Designing an antibody against a bacterial four-helix bundle

How can one antibody surface accommodate both greasy helix side chains and charged, polar loops? That is the problem at this site on a bacterial four-helix bundle protein. Nonpolar groups favor burial, while charges and backbone groups need partners if they give up water. All structures and effects here come from computation, not experiment.

Target: MSESIIGKKSFEFAICIVNFYKRFSSEKKEFILSRQILRSGTSIGANVREALNAQSKMDFIHKLSISQKECDETIYWLELLFATDYISKEEFENLRNQASEILKIIRSIIITTKNKTHNS

Starting antibody Fv: VH: EVQLQQSGAELVKPGASVKISCKASGYPFFELEVNWVKQSRGKSLEWIGYIFYPSIEANYNQRFKGKATLTVDKSSSTAYIQLNSLTSEDSAVYYCARLLIGDGKKPIYWGQGTSVTVSS VL: DIVMTQTTSSLSASLGDRVTISCRASQDIDDDLNWYQQKPDGTVKLLLYYADSLRSGVPSRFSGSGSGTDYSLTISNLEPEDIATYYCQQDYDDPYTFGGGTKLEIK

Co-folded model of the target and the binder:
Amino acid sequence: MSESIIGKKSFEFAICIVNFYKRFSSEKKEFILSRQILRSGTSIGANVREALNAQSKMDFIHKLSISQKECDETIYWLELLFATDYISKEEFENLRNQASEILKIIRSIIITTKNKTHNS
Amino acid sequence: EVQLQQSGAELVKPGASVKISCKASGYPFFELEVNWVKQSRGKSLEWIGYIFYPSIEANYNQRFKGKATLTVDKSSSTAYIQLNSLTSEDSAVYYCARLLIGDGKKPIYWGQGTSVTVSS
Amino acid sequence: DIVMTQTTSSLSASLGDRVTISCRASQDIDDDLNWYQQKPDGTVKLLLYYADSLRSGVPSRFSGSGSGTDYSLTISNLEPEDIATYYCQQDYDDPYTFGGGTKLEIK
């Protein structure tokens, strides 16, 4: 069975987010914002997996749209943590660049799928 | 790199059925659509239909309803077209054209084609 | 059905030339247009999608233009490997129809 590239990338990102959460919460003793990014960051891949088993084209678009929203939220939390000096520029750019790549892929899939659904 | 391999040429009798396979292999990719296209000798390309890979929903050109049946086997990344009640008018080259999304672009890959000859 | 018309069925040009192949849709297709190359051996590959977006690995001497109902494929600096038949296809609405093809020969 071949694996989807978006499934692979989003799972690898989820691993990065879990490892970030472990380090960050331990080192900074911060548990509110860190839990928000943990939830949103790992939800991206969870919703991608649901989309890969969608019941219809419309269900597929819906589930990927949820992943897109979680990806946007994750980027927001990363920007907030950087703006408040909780994370370094290096940590921020590393995670933000990964999330941005995933977001671009998700957006492209959604657009491609919607543009092919002119019939109702 | 993604590679598409179709099954070999078919010589069949009128009234028979034939099933053509199209297997995708190579680097990681995301399957979106598998299209099938017919080309009679000396003529243009004619779209038969597609299957939306995530949900396994087939959509057919009205001209091929009842003639063609599209299926997929996700575990082997193989798509199939079955052609029923063959006549000489079904003699053609049949192509699969698969929309695979790996890094957010719209790549359509074509199989090498499968010649079907219906003779009495 | 959306009818795709390629009025030029064959075209002859010299190596190094610039050629333009036209495709007209019977209605506005909102740039949902693909260009394919079919070699004499039957091999088909995508050149451009969304009217002017170049597929990865396709030489930059291929370009697309147009909008609405009128589209074109331009090949600059013709090379021997460009001997092929070129098809436009709309994927705006079912059934996804093709043009009749333009066969390019190099003299």
């Amino acid at each position: 069975m071949s694996e989807s590239i978006i499934g692979k990338k989003s799972f690898e990102f989820a691993i990065c987010i879990v490892n970030f959460y472990k380090r960050f919460s331990s080192e900074k003793k911060e548990f509110i914002l860190s839990r928000q990014i943990l939830r949103s960051g790992t939800s991206i891949g969870a919703n991608v997996r649901e989309a890969l088993n969608a019941q219809s084209k419309m269900d597929f678009i819906h589930k990927l749209s949820i992943s897109q929203k979680e990806c946007d939220e994750t980027i927001y939390w990363l920007e907030l943590l950087f703006a408040t000096d909780y994370i370094s520029k290096e940590e921020f750019e590393n995670l933000r660049n990964q999330a941005s790549e995933i977001l671009k892929i998700i957006r492209s899939i959604i657009i491609t799928t919607k543009n092919k659904t002119h019939n109702s | 790199e993604v590679q598409l391999q179709q099954s070999g040429a078919e010589l069949v009798k009128p009234g028979a059925s034939v099933k053509i396979s199209c297997k995708a292999s190579g680097y990681p990719f995301f399957e979106l659509e598998v299209n099938w296209v017919k080309q009679s000798r000396g003529k243009s390309l004619e779209w038969i239909g597609y299957i939306f890979y995530p949900s396994i929903e087939a959509n057919y050109n009205q001209r091929f309803k009842g003639k063609a049946t599209l299926t997929v086997d996700k575990s082997s990344s193989t798509a199939y077209i079955q052609l029923n009640s063959l006549t000489s008018e079904d003699s053609a080259v049949y192509y699969c054209a698969r929309l695979l999304i790996g890094d957010g672009k719209k790549p359509i890959y074509w199989g090498q084609g499968t010649s079907v000859t219906v003779s009495s | 059905d959306i009818v795709m018309t390629q009025t030029t069925s064959s075209l002859s040009a010299s190596l190094g030339d610039r050629v333009t192949i036209s495709c007209r849709a019977s209605q506005d297709i909102d740039d949902d247009l693909n260009w394919y190359q079919q070699k004499p051996d039957g091999t088909v590959k995508l050149l451009l999608y969304y009217a002017d977006s170049l597929r990865s690995g396709v030489p930059s001497r291929f370009s697309g233009s147009g909008s609405g109902t009128d589209y074109s494929l331009t090949i600059s600096n013709l090379e021997p490997e460009d001997i092929a038949t070129y098809y436009c296809q709309q994927d705006y609405d079912d059934p996804y129809t093709f043009g009749g093809g333009t066969k390019l020969e190099i003299k």

H: and L: mark the binder's heavy and light chains, each numbered sequentially, and unprefixed residues are the target's. Each mutant is compared with the parent sequence, the best design so far.

1. What does H:F30->I/H:P107->M/H:I108->V do to predicted affinity? It raises it, and this mutant becomes the parent sequence. H:I30 keeps the phenylalanine's contacts with L52, F60 and I109 and trades S4 for I6, so a branched side chain may suit this nonpolar patch. H:P28 gains a backbone hydrogen bond with I5. The other replacements make no steady contact, though they may contribute indirectly.

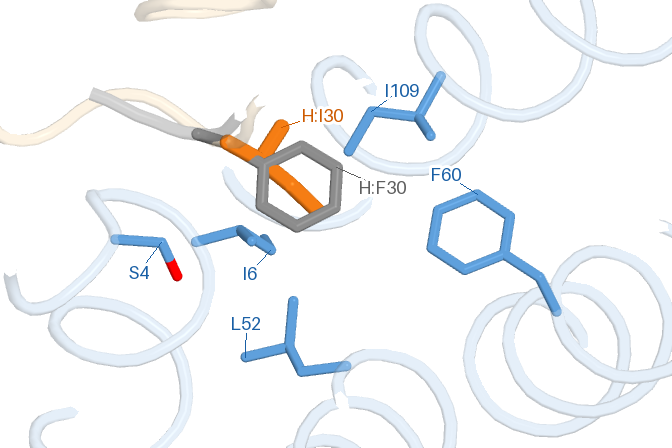
H:F30->I beside S4, I6, L52, F60 and I109, with the old side chain gray, the new one orange and the target blue. The close-ups each come from a single predicted structure, whose polar contacts are dashed; the text counts only contacts that most of the models share.

2. Where does H:Y27->S/H:E33->Q/H:F52->M stand in predicted binding? Far behind the parent sequence, with no reliable bound structure. In the parent, H:Y27 bonds to S2 through its backbone, H:E33 touches K116, and H:F52 lies against K57, F60 and T113. Losing the ring or the negative charge could be responsible.

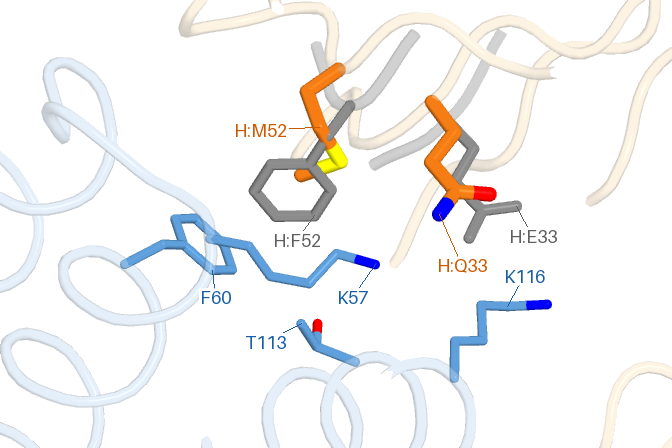
H:F52->M and H:E33->Q laid onto the parent's pose, near K57, F60, T113 and K116.

3. True or false: H:P54->W/H:I101->F/L:D91->E is predicted to favor binding. False; it strongly disfavors it. The tryptophan keeps F60 and reaches S4 and L52, but H:I30 loses L52 and F60, and the backbone bond with I5 disappears, suggesting crowding. H:F101 trades T112 for S108, while L:E91 preserves the salt bridge with K116.

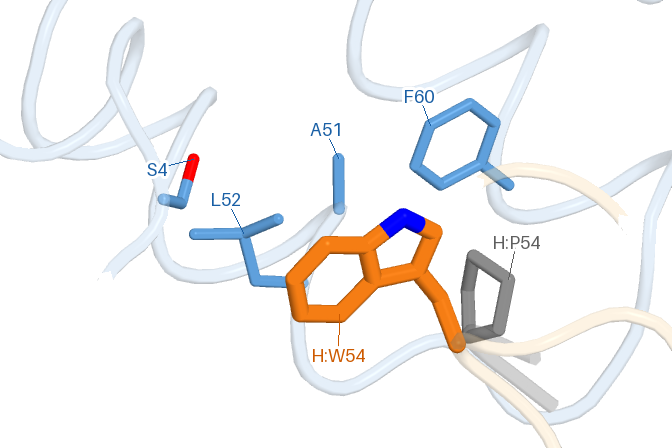
H:P54->W among S4, A51, L52 and F60.

4. How does H:P28->D/H:L100->Y/L:R55->Q affect modelled affinity? It improves it, and all three replacements carry forward. H:D28 makes the same backbone bond with I5 as the proline, and neither other position steadily touches the target before or after. The contacts leave the gain unexplained.

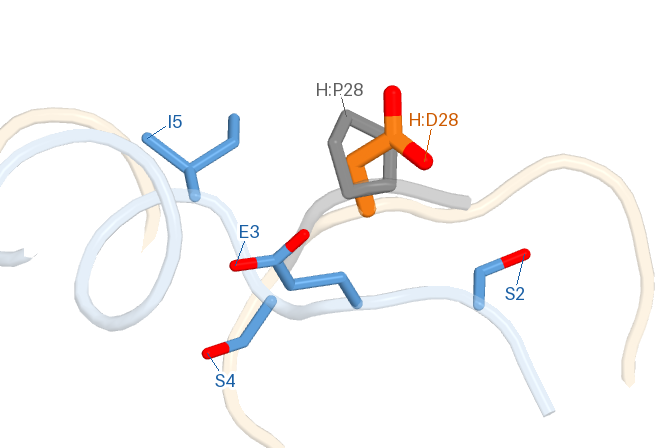
H:P28->D alongside S2, E3, S4 and I5.

5. Where does H:G104->R/L:D52->S/L:Q55->Y fall in computed binding? Behind the parent sequence. The arginine keeps the glycine's backbone bond to S108 and adds contact with I105 and K104. Its positive charge may be repelled by that lysine in this pose. The light-chain replacements have no steady target contact, but cannot be ruled out.

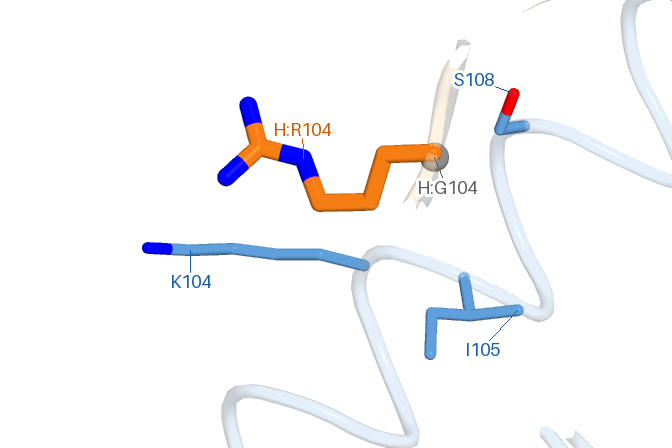
H:G104->R next to K104, I105 and S108.

6. True or false: H:F52->Q/H:L99->N/L:Y50->Q should help predicted binding. False; it hurts greatly, and no convincing complex emerges. Polar amides replace the ring against K57, F60 and T113, the leucine against T112, and a tyrosine grazing I111 and T112. Too much nonpolar surface is probably lost.

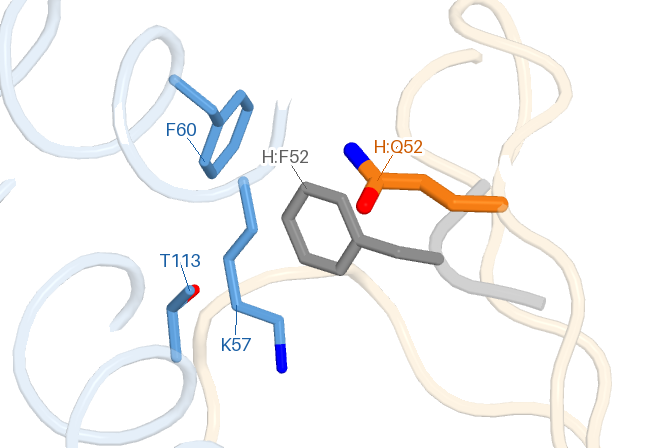
H:F52->Q superimposed on the parent's pose, near K57, F60 and T113.

7. What happens to expected affinity with H:I101->Y/L:D32->W/L:D91->H? It drops sharply, and the binder's placement becomes uncertain. H:I101 normally rests on I109 and T112, where a ring may fit poorly. The mutant also removes two negative charges, at L:D91, which brushes N115 and K116, and at L:D32, which has no steady contact.

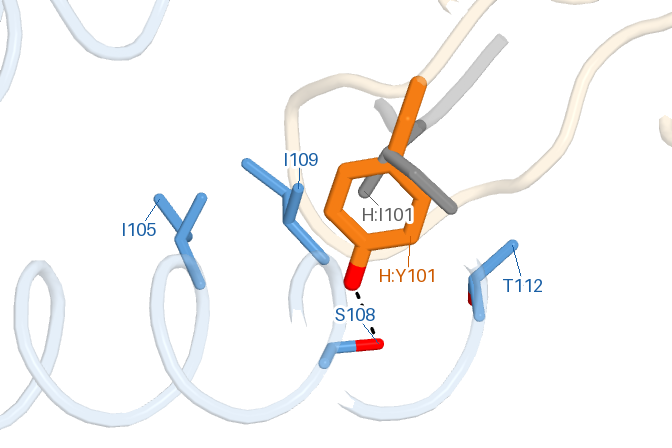
H:I101->Y facing I105, S108, I109 and T112.

8. How does H:Y27->L/H:I101->Q/L:D32->L compare in predicted binding? It trails the parent sequence. The glutamine still touches I109 and now hydrogen-bonds to S108 and T112, but H:G104 loses its bond to S108. The new leucines only graze E3 and N115. Even with a new H:E33 salt bridge to K116, the added polar contacts apparently do not repay what is lost.

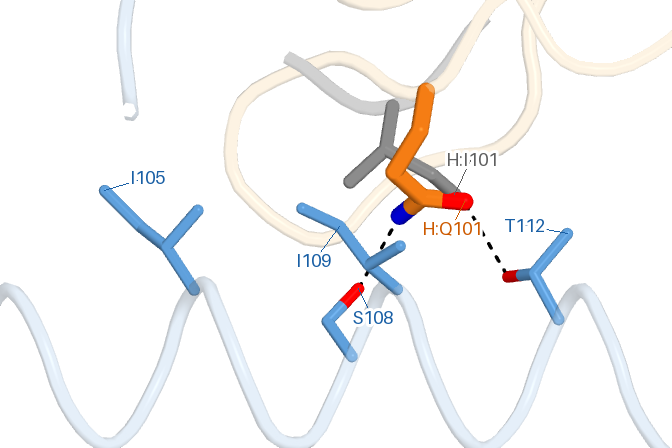
H:I101->Q with I105, S108, I109 and T112.

9. True or false: the model favors binding for H:S55->Q/L:D91->M/L:Y96->D. False; it falls far behind, without a dependable pose. H:S55 sits against Q55 and S56, where glutamine may be too long. The aspartate near K116 also goes, and L:Y96, though without steady target contact, could support the binder's own loops.

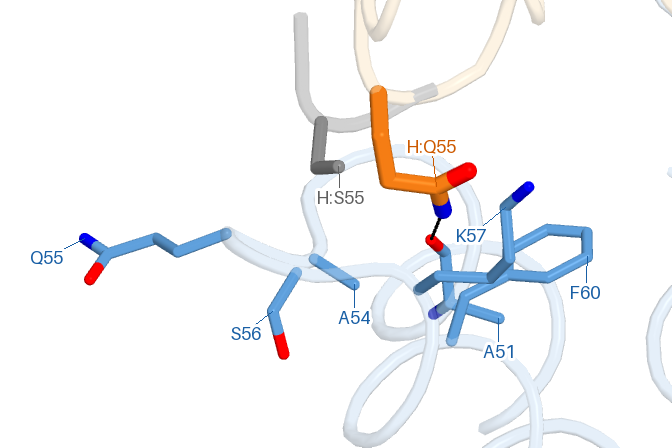
H:S55->Q near A54, Q55, S56, K57 and F60.

10. What does H:K106->R/L:D91->I/L:D93->S do to computed affinity? It lowers it steeply, leaving no trustworthy bound structure. H:K106 has no steady contact in the parent, and the aspartates only skim N115, K116 and N119. Such light contacts explain little, although losing negative charge near K116 may matter.

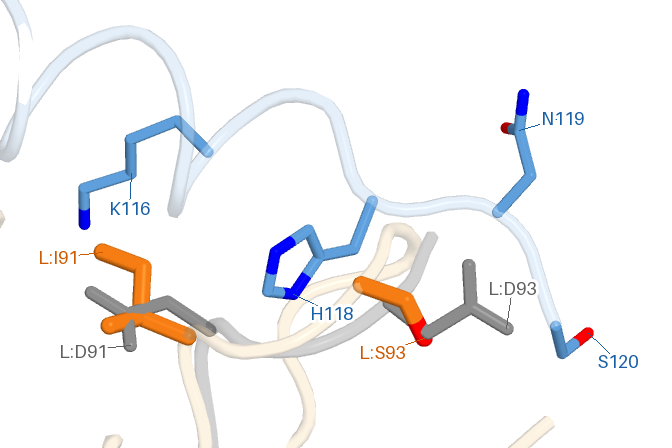
L:D93->S and L:D91->I laid onto the parent's pose, by K116, H118, N119 and S120.

11. Where does H:L32->W/H:S55->Y/H:G104->Y stand in modelled binding? Far below the parent sequence, and its position on the target is unresolved. Large rings replace a leucine against F60, I109 and T112, a serine against Q55 and S56, and a glycine bonded to S108. Overcrowding is plausible, but no single ring can be blamed.

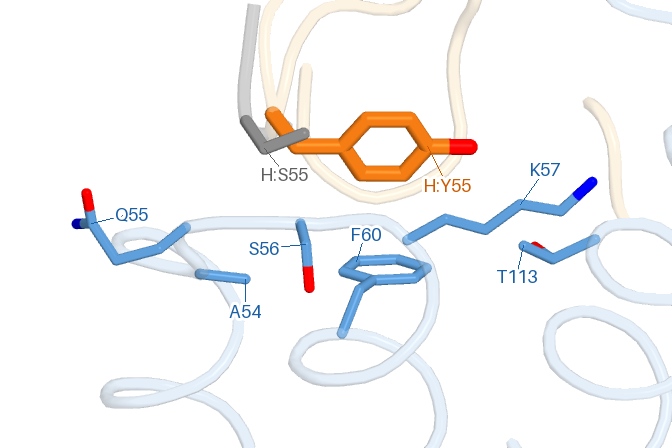
H:S55->Y near Q55, S56, K57, F60 and T113.

12. True or false: H:D28->A/H:S55->N/L:D93->S is expected to strengthen binding. False; it is predicted to weaken it. The backbone bond with I5 and the light touch on N119 both survive. However, H:N55 keeps only S56, and nearby H:E57 loses its contact with S56 and its hydrogen bond to the K57 backbone. Even a modestly larger side chain may unsettle this loop.

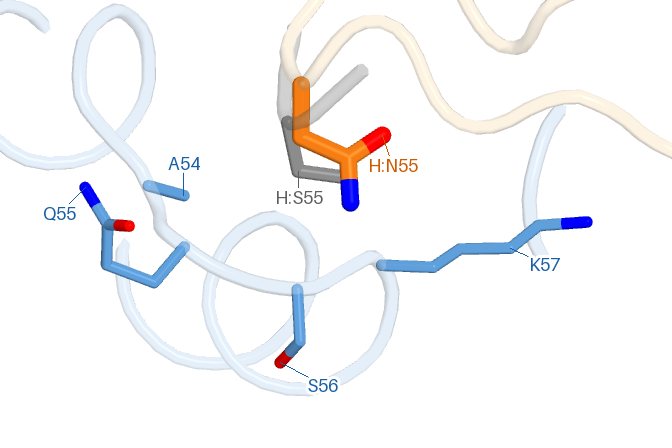
H:S55->N beside A54, Q55, S56 and K57.

13. How does H:Y100->Q/H:G104->R/L:P95->I change predicted affinity? It raises it, giving a new parent sequence with a shifted pose. H:F29 takes over from H:D28, pairing its backbone with I5 and I6, and also packs against I105. H:R104 gives up the S108 bond and grazes I111 and T112, without the close approach to K104 seen in mutant 5. H:Q100 now brushes T112, and L:I95 makes no steady contact. The gain may come from the repositioning as a whole.

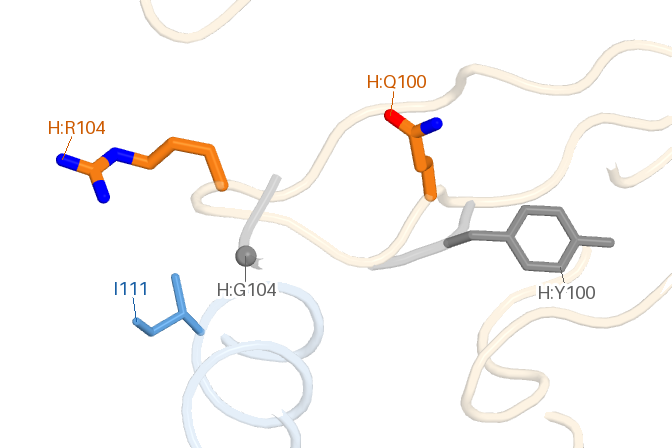
H:G104->R and H:Y100->Q near I111, with the earlier binder laid onto this mutant's pose.

14. How does H:F52->Y/H:S55->T/H:I101->R compare in expected binding? It lags far behind, with no credible pose. The mutant adds a hydroxyl to the ring against F60, a branch beside Q55 and S56, and a long, charged side chain where isoleucine meets S108, I109 and T112. Any of these could spoil a close fit.

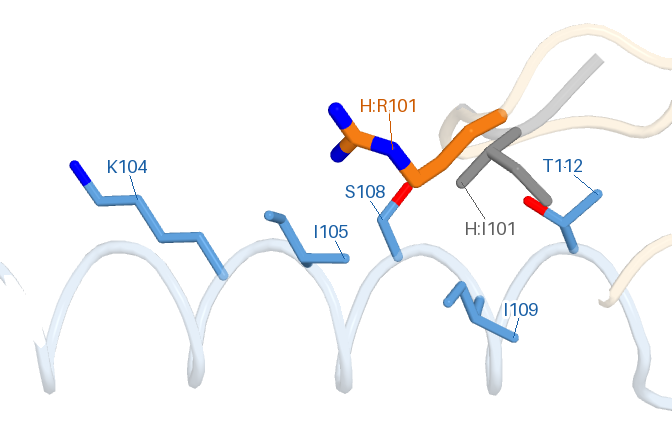
H:I101->R opposite K104, I105, S108, I109 and T112.

The best design overall is mutant 13, which builds on mutants 1 and 4 and is predicted to bind far better than the start, with a confidently modelled interface.

Final sequence: VH: EVQLQQSGAELVKPGASVKISCKASGYDFIELEVNWVKQSRGKSLEWIGYIFYPSIEANYNQRFKGKATLTVDKSSSTAYIQLNSLTSEDSAVYYCARLQIGDRKKMVYWGQGTSVTVSS VL: DIVMTQTTSSLSASLGDRVTISCRASQDIDDDLNWYQQKPDGTVKLLLYYADSLQSGVPSRFSGSGSGTDYSLTISNLEPEDIATYYCQQDYDDIYTFGGGTKLEIK

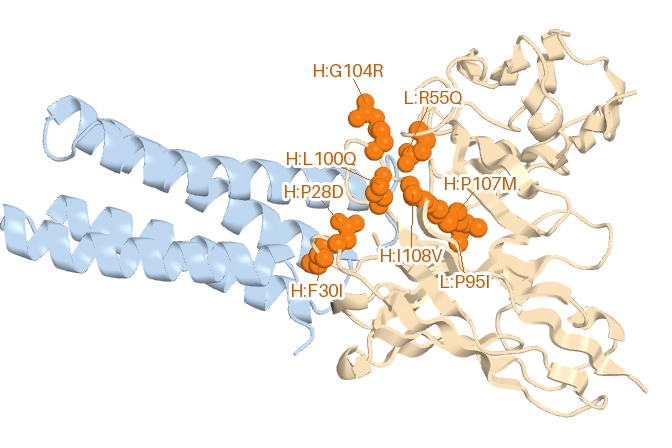
The final complex, with the target pale blue, the binder pale orange and side chains that differ from the start as orange spheres.

What does this target want from a binder? The predictions favor close-fitting nonpolar side chains at the center: H:I30 against I6, L52, F60 and I109, H:L32 and H:F52 against F60, and H:L99 and H:I101 against T112. Around them they favor backbone pairing of H:F29 with I5 and I6 and of L:Y92 with K116 and T117, plus a small serine at H:55. Acidic side chains meet the lysines, with H:E33 and L:D94 on K57, and L:D30 and L:D32 on K116.

They disfavor bulky rings crowding the center, polar substitutes for its nonpolar residues, and possibly positive charge beside K104. Every mutant that changes H:F52, H:S55, H:I101 or L:D91 falls behind. Because replacements always come in groups, these are patterns and do not isolate any one residue's effect.